Student: The target is a Fibrobacter succinogenes major paralogous domain-containing protein from a Porphyromonadaceae bacterium, possibly just one domain of it: MTMKFRYKSIVFLFVSIVGMISCSDEEEAFATPVPDATGIFVDDRDGITYPWARYGDQEWMTDNMRFQTTEGAFRPDLTPVKPIYYDDGRNRKYYDNYGGLYDFTAANAAVPDGWRLPTDEDWNRLADRVGPYITEAIDLQFGGFYITAESYSQQPIDFYAGVYGFYWTATTDETKSENNFAFCRKIVYNKSGYEQKSIAKGHLLNVRCVRDVK

The starting design is a 71-residue minibinder: MIVDPDDVDFDAAEELKEIGDFTLYHDEETGRYYVLLEEDGVVIAEFLNDGGDLTDEEAESAFDIIVDLLT

How does it sit on the target?

Tutor: All structures and binding changes here are computed, not measured, and reflect how a model rates each variant's interface. The binder's helix lays Ile65, Ile66, Leu69 and Leu70 against a hydrophobic patch that includes target Phe145, Ile147, Phe159, Tyr164 and Phe166. Near the helix's end, its backbone hydrogen-bonds to target Lys186 and Lys197. On the binder's fourth strand, Glu46 pairs backbone to backbone with target Asp158.

Student: Does Glu38Phe bring about stronger predicted binding than the starting design has?

Tutor: Yes, far stronger, and it becomes the baseline. This third-strand position has no steady target contact with either side chain, so the effect seems indirect. The pose shifts: binder Met1 takes over the backbone bond to target Asp158, binder Glu39 gains a salt bridge with target Lys191, and binder Glu46 settles against target Phe159.

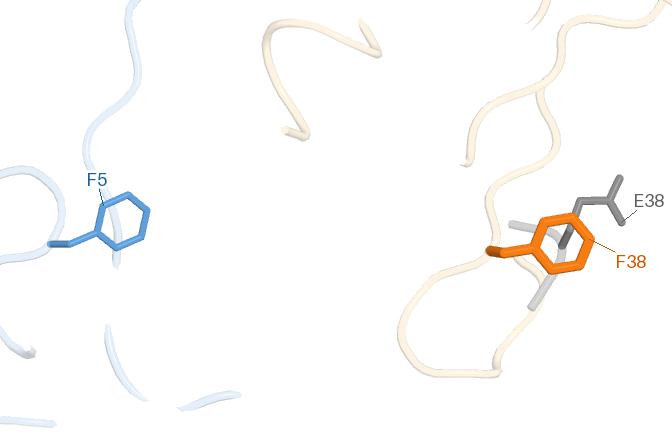
Glu38Phe near target Phe5, with the old side chain gray, the new one orange and the target's residue blue. Only one of the repeated predictions is pictured each time, with dashes for its possible hydrogen bonds; the text counts only contacts that most of the models share.

Student: Would a variant adding Asp53Asn and Glu58Trp be expected to outcompete this baseline?

Tutor: No, it is predicted to lose by a wide margin. In the baseline, loop residue Asp53 grazes target Gln155 and helix residue Glu58 hydrogen-bonds to target Ser151. The variant cannot be placed reliably, so its contacts offer no explanation.

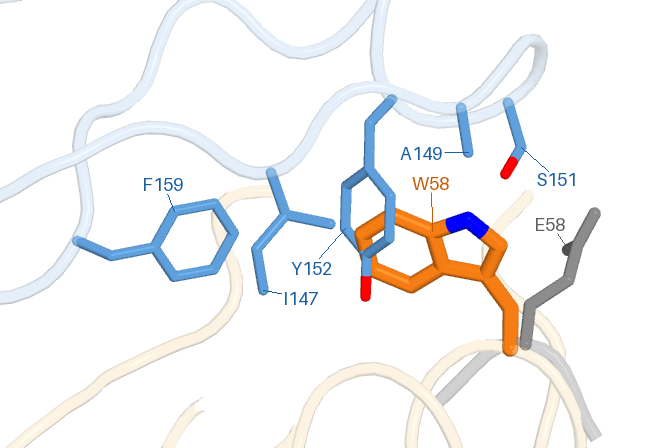
Glu58Trp overlaid on the baseline pose, with target Ile147, Ser151, Tyr152 and Phe159.

Student: Do Leu37Val and Asp68Glu weaken or strengthen the modelled grip?

Tutor: They weaken it greatly in the model. Shortening strand residue 37 removes a light touch on target Tyr164, while helix residue 68 keeps its backbone bond to target Lys197. The pose moves, but these small differences hardly explain the loss.

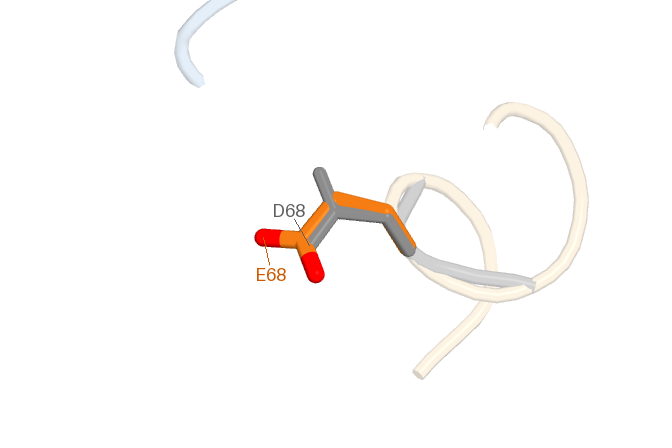
Asp68Glu, with no target residue near enough to be drawn.

Student: Tell me whether Glu58Gly with Leu70Asn improves predicted affinity.

Tutor: No, predicted affinity drops sharply, and no dependable pose emerges. Glycine cannot make Glu58's side-chain bond to target Ser151 and tends to loosen helices. Asparagine puts a polar group where Leu70 nestles among target Tyr160, Tyr164 and Phe166. Either change could be responsible.

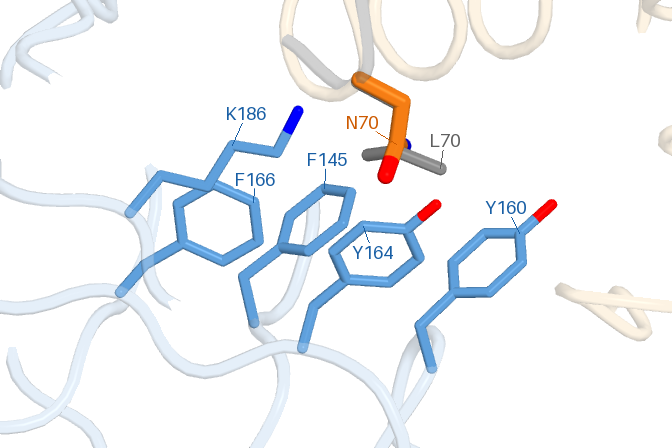
Leu70Asn overlaid on the baseline pose, with target Phe145, Tyr160, Tyr164 and Phe166.

Student: Do Phe47Met, Asp53Asn and Glu58Trp together give stronger computed binding?

Tutor: No, computed binding is much weaker. Trp58 trades the bond to target Ser151 for packing against target Ile147, Thr148 and Ala149, while Met47 and Asn53 only skim the surface. The binder repositions and loses its backbone bond to target Asp158, its salt bridge to target Lys191 and Ile44's contact with target Tyr160, which may outweigh the new packing.

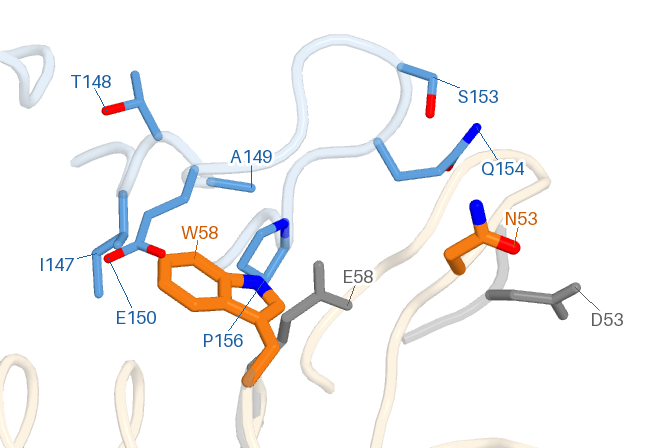
Glu58Trp and Asp53Asn, with target Ile147, Thr148, Ala149 and Ser153.

Student: Would the Met1Leu, Glu46Val and Asp50Phe variant beat the baseline in the predictions?

Tutor: No, it is expected to lose heavily. Val46 still lies against target Phe159 and Tyr160 but cannot hydrogen-bond to the latter's backbone as glutamate does. Loop residue 50 loses its backbone bond to target Gln155, and residue 1 moves from target Ile157 to Val81. The missing polar contacts may matter, though no change is isolated.

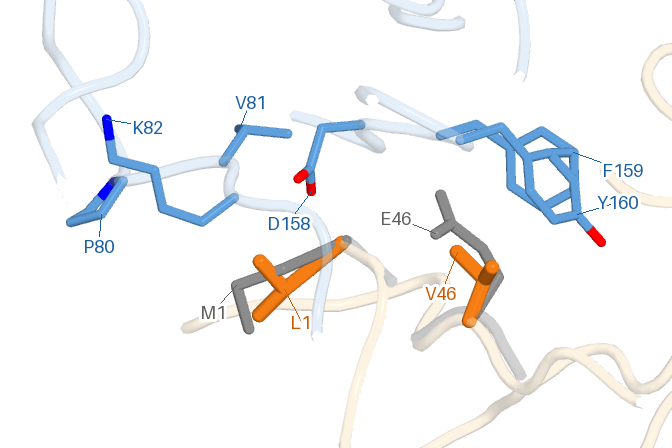
Met1Leu and Glu46Val, with target Val81, Asp158, Phe159 and Tyr160.

Student: Do Ile44Asp, Phe47Met and Glu58Trp loosen or tighten the predicted grip?

Tutor: They tighten it in the model, and all three enter the baseline. Trp58 rests on target Ala149 and Phe159, a plausible home for a large aromatic ring. On the fourth strand, Asp44 gives up isoleucine's contact with target Tyr160, and Met47 just brushes target Ile157. Met47 and Trp58 also appear in the losing variant with Asp53Asn, so the accompanying change evidently matters.

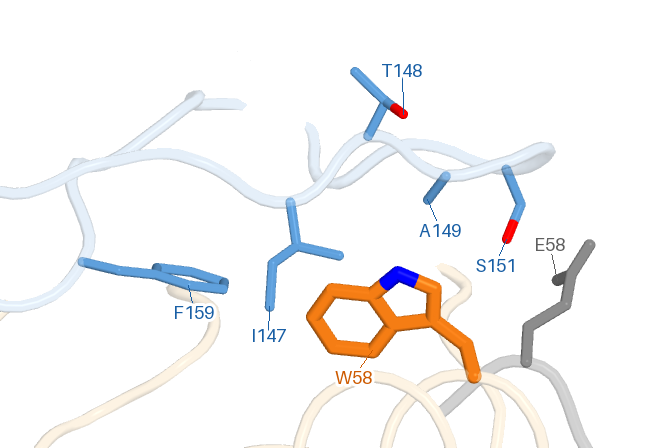
Glu58Trp, with target Thr148, Ala149, Ser151 and Phe159.

Student: Does modelled affinity improve with Ala13Met, Gly51Val and Asp53Asn?

Tutor: No, modelled affinity drops. Among these loop residues, Val51 gains a backbone bond to target Gln155, Asn53 loses a faint contact with target Ser151, and residue 13 stays off the interface. Binder Trp58 and Ile66 both leave target Phe159, which may be the greater cost.

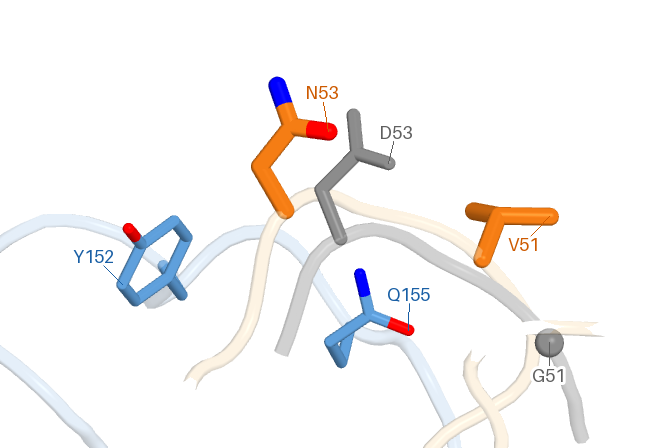
Asp53Asn and Gly51Val, with target Tyr152 and Gln155.

Student: Do Ile2Val, Val42Glu and Ile66Leu bring stronger predicted binding?

Tutor: No, predicted binding weakens greatly. Ile66 reaches target Phe145, Ile147, Phe159 and Tyr160, whereas leucine keeps only Phe159, suggesting that shape matters as well as hydrophobicity. The shorter Val2 loses target Val163, and loop residue 42 makes no lasting contact either way. Bonds to the backbone of target Asp158 and Tyr160 also go.

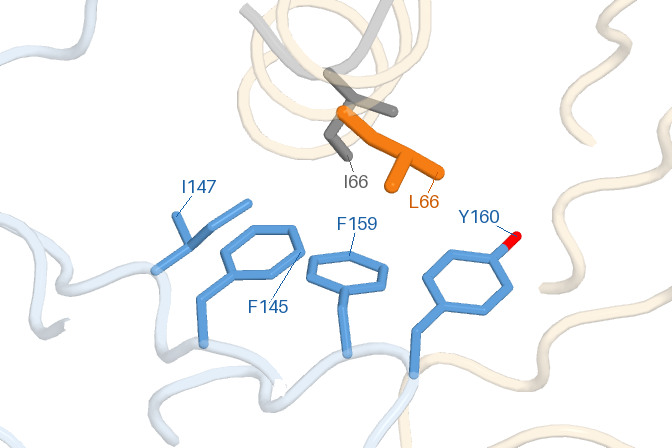
Ile66Leu, with target Phe145, Ile147, Phe159 and Tyr160.

Student: Would a variant with Glu39Asp, Trp58Glu and Ile66Phe be expected to outcompete the baseline?

Tutor: No, it is predicted to fall far behind. Glu58 hydrogen-bonds to target Ser153 but abandons tryptophan's packing on target Ala149 and Phe159. Phe66 loses target Ile147, and Asp39 merely grazes target Lys8. Even with a new salt bridge from binder Asp44 to target Arg90, polar gains seem not to repay the lost packing.

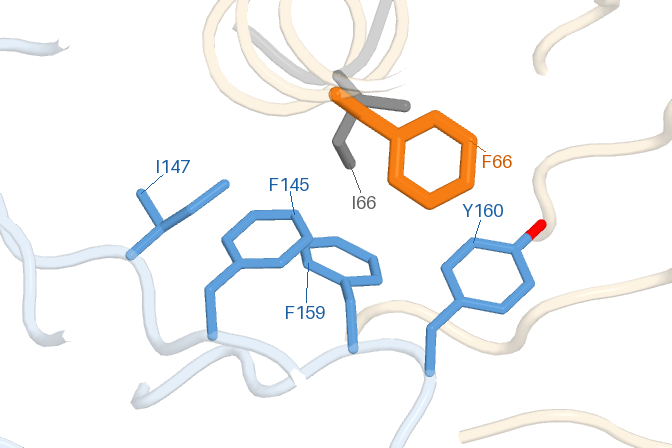
Ile66Phe, with target Phe145, Ile147, Phe159 and Tyr160.

Student: Do Ala13Met and Glu46Gln weaken or strengthen the computed grip?

Tutor: They strengthen the computed grip, and both are carried forward. Glu46 holds a negative charge close to target Asp158. Neutral glutamine removes that repulsion and hydrogen-bonds to the backbone of target Asp158 as well as Tyr160, keeping the aromatic packing. Binder Asp50 also gains a salt bridge with target Arg90. Met13 has no steady contact, so Gln46 is the likelier cause, though this step does not separate them.

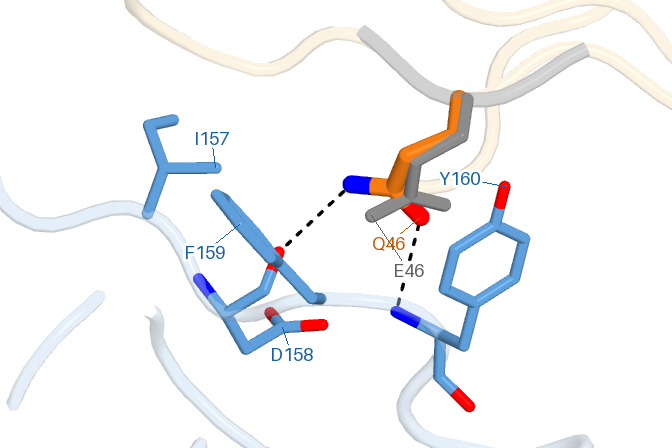
Glu46Gln, with target Ile157, Asp158, Phe159 and Tyr160.

Student: Tell me whether Leu48Phe improves predicted affinity.

Tutor: No, predicted affinity falls steeply. Either side chain at this loop position touches target Phe159, but the bulkier ring appears to displace the binder. Binder Trp58 comes off that same phenylalanine, Met1 leaves target Ile157, and the salt bridge to target Arg90 breaks.

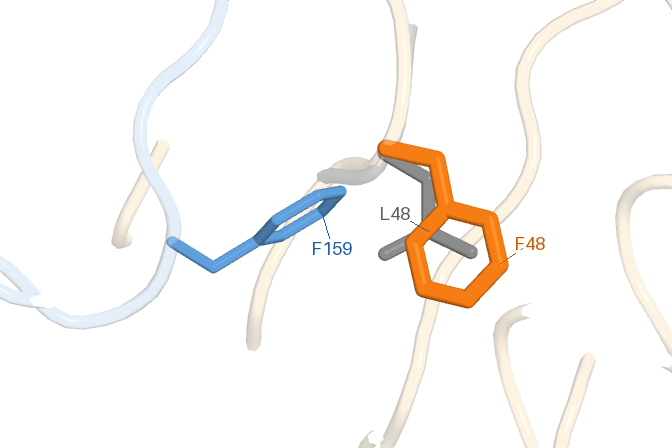
Leu48Phe, with target Phe159.

Student: Do Leu54Thr and Leu70His produce stronger modelled binding?

Tutor: No, modelled binding is far weaker, with no trustworthy pose. Loop residue Leu54 only skims target Ala149 and Ser151, whereas Leu70 sits against target Phe145, Tyr160 and Tyr164. A more polar residue probably suits that patch poorly, as with Leu70Asn, but neither change at 70 occurs alone.

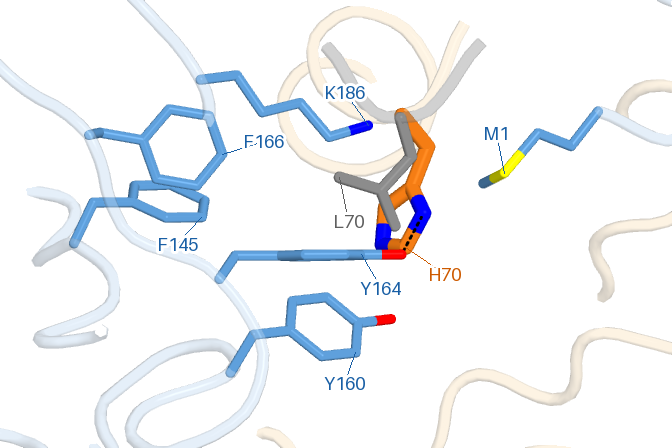
Leu70His, with target Phe145, Tyr160, Tyr164 and Lys186.

Student: Would Ile66Phe by itself be predicted to outcompete the baseline?

Tutor: No, it is expected to lose badly. The ring keeps target Phe145 and Tyr160 but loses Phe159. As the pose shifts, binder Met1 and Trp58 lose their bonds to the backbone of target Asp158 and Thr148, respectively. Isoleucine's compact, branched shape seems to fit here, consistent with the Ile66Leu step.

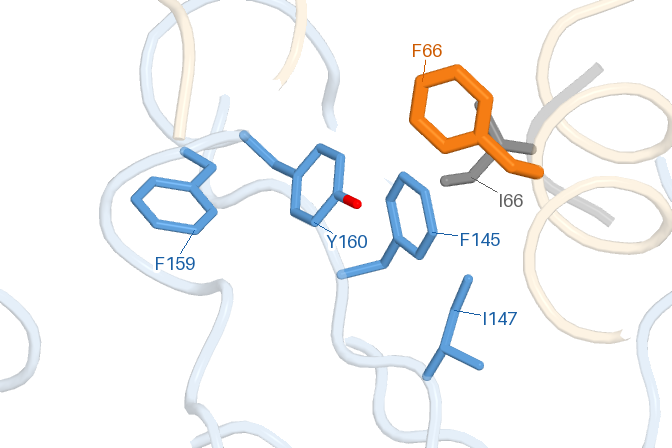
Ile66Phe among target Phe145, Ile147, Phe159 and Tyr160.

Student: Do Gln46Lys, Asp50Glu and Thr71Glu loosen or tighten the modelled hold?

Tutor: They loosen it greatly in the model. Lys46 forms a salt bridge with target Asp158, and the terminal Glu71 makes a backbone bond to target Lys197. However, Glu50 loses aspartate's bridge to target Arg90, and binder Met1 and Trp58 again lose their hydrogen bonds. An attractive charge pair apparently cannot offset that rearrangement.

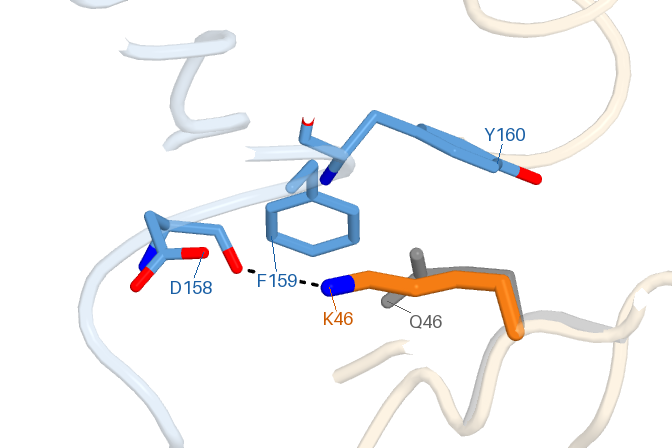
Gln46Lys, with target Asp158, Phe159 and Tyr160.

Student: Is computed affinity improved by Asp53Glu with Ala62Val?

Tutor: No, computed affinity drops a long way. Helix residue Ala62 touches target Ile147. Valine also reaches target Phe159, which binder Trp58 then loses, so the extra bulk may crowd out the tryptophan. Glu53 also gives up light contacts along target residues 151 to 154, leaving the cause uncertain.

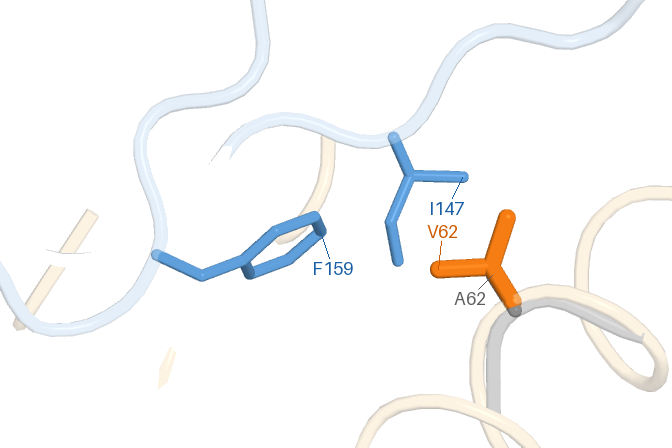
Ala62Val, with target Ile147 and Phe159.

Student: Do Ile2Val and Leu69Tyr bring about stronger predicted binding?

Tutor: No, predicted binding is much weaker, and the binder's placement is uncertain. Leu69 fits against target Phe145, Phe166 and Lys197, where tyrosine may be too large or too polar. Yet Ile2, which lies on target Tyr160 and Val163, is shortened too and could share the blame.

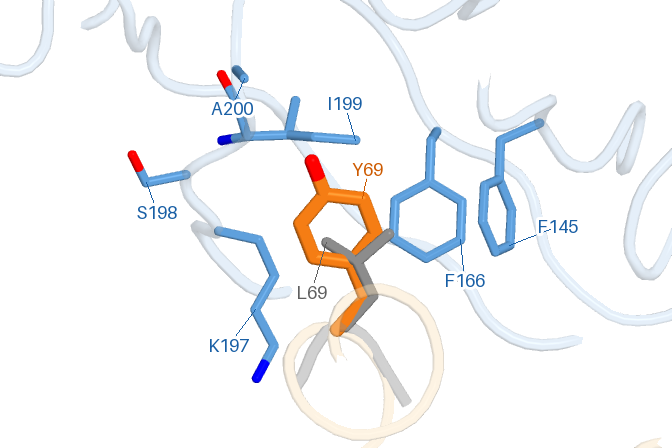
Leu69Tyr overlaid on the baseline pose, with target Phe145, Phe166, Lys197 and Ile199.

Student: Would the Ile2Pro and Ile65Arg variant outcompete the baseline in the model?

Tutor: No, it is predicted to lose by a lot, and it has no reliable pose. Arginine brings a long, charged side chain to where Ile65 meets target Ile147 and His203. Proline constrains the backbone beside binder Met1's bond to target Asp158. Either could plausibly disrupt the fit.

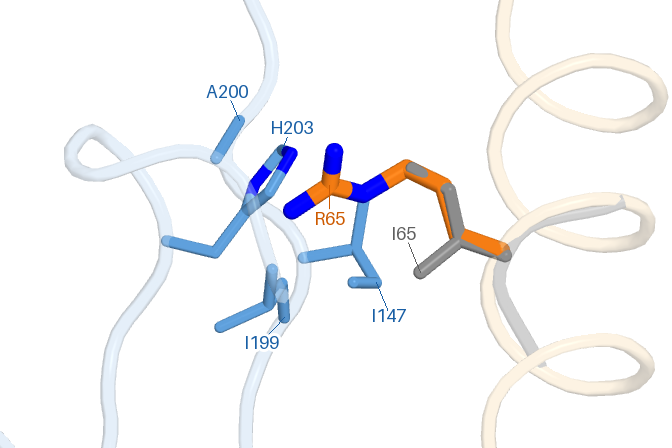
Ile65Arg overlaid on the baseline pose, with target Ile147, Ile199 and His203.

Student: Which design comes out best overall?

Tutor: The one carrying Ala13Met, Glu38Phe, Ile44Asp, Glu46Gln, Phe47Met and Glu58Trp. It is predicted to bind far better than the start, with a confidently modelled interface.

Its sequence is: MIVDPDDVDFDAMEELKEIGDFTLYHDEETGRYYVLLFEDGVVDAQMLNDGGDLTDEWAESAFDIIVDLLT

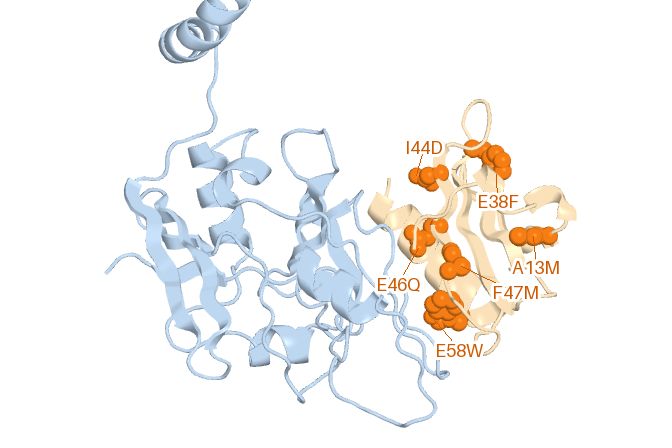
The whole final complex, with the target pale blue, the binder pale orange and side chains that differ from the start as orange spheres.

Student: What does this target want from a binder?

Tutor: The predictions favor a helix that presents aliphatic Ile65, Ile66, Leu69 and Leu70 to the target's largely aromatic patch, with its backbone bonding to target Lys186 and Lys197. Around target Phe159, they favor binder Trp58 and Leu48, with a small Ala62 nearby.

Along target residues 157 to 160, they favor Met1's backbone pairing, a hydrophobic Ile2 and a neutral, hydrogen-bonding Gln46 from the binder, while its Asp50 pairs with target Arg90. Binder Phe38 is favored too, despite making no steady contact.

The clearest things to avoid are phenylalanines at binder positions 48 and 66, each costly on its own. Polar or charged replacements at 65, 69 and 70 also look unfavorable, though they occur only alongside other changes. Above all, the predictions favor keeping this network together, since several variants gain a local contact yet fare worse as the binder shifts and loses others.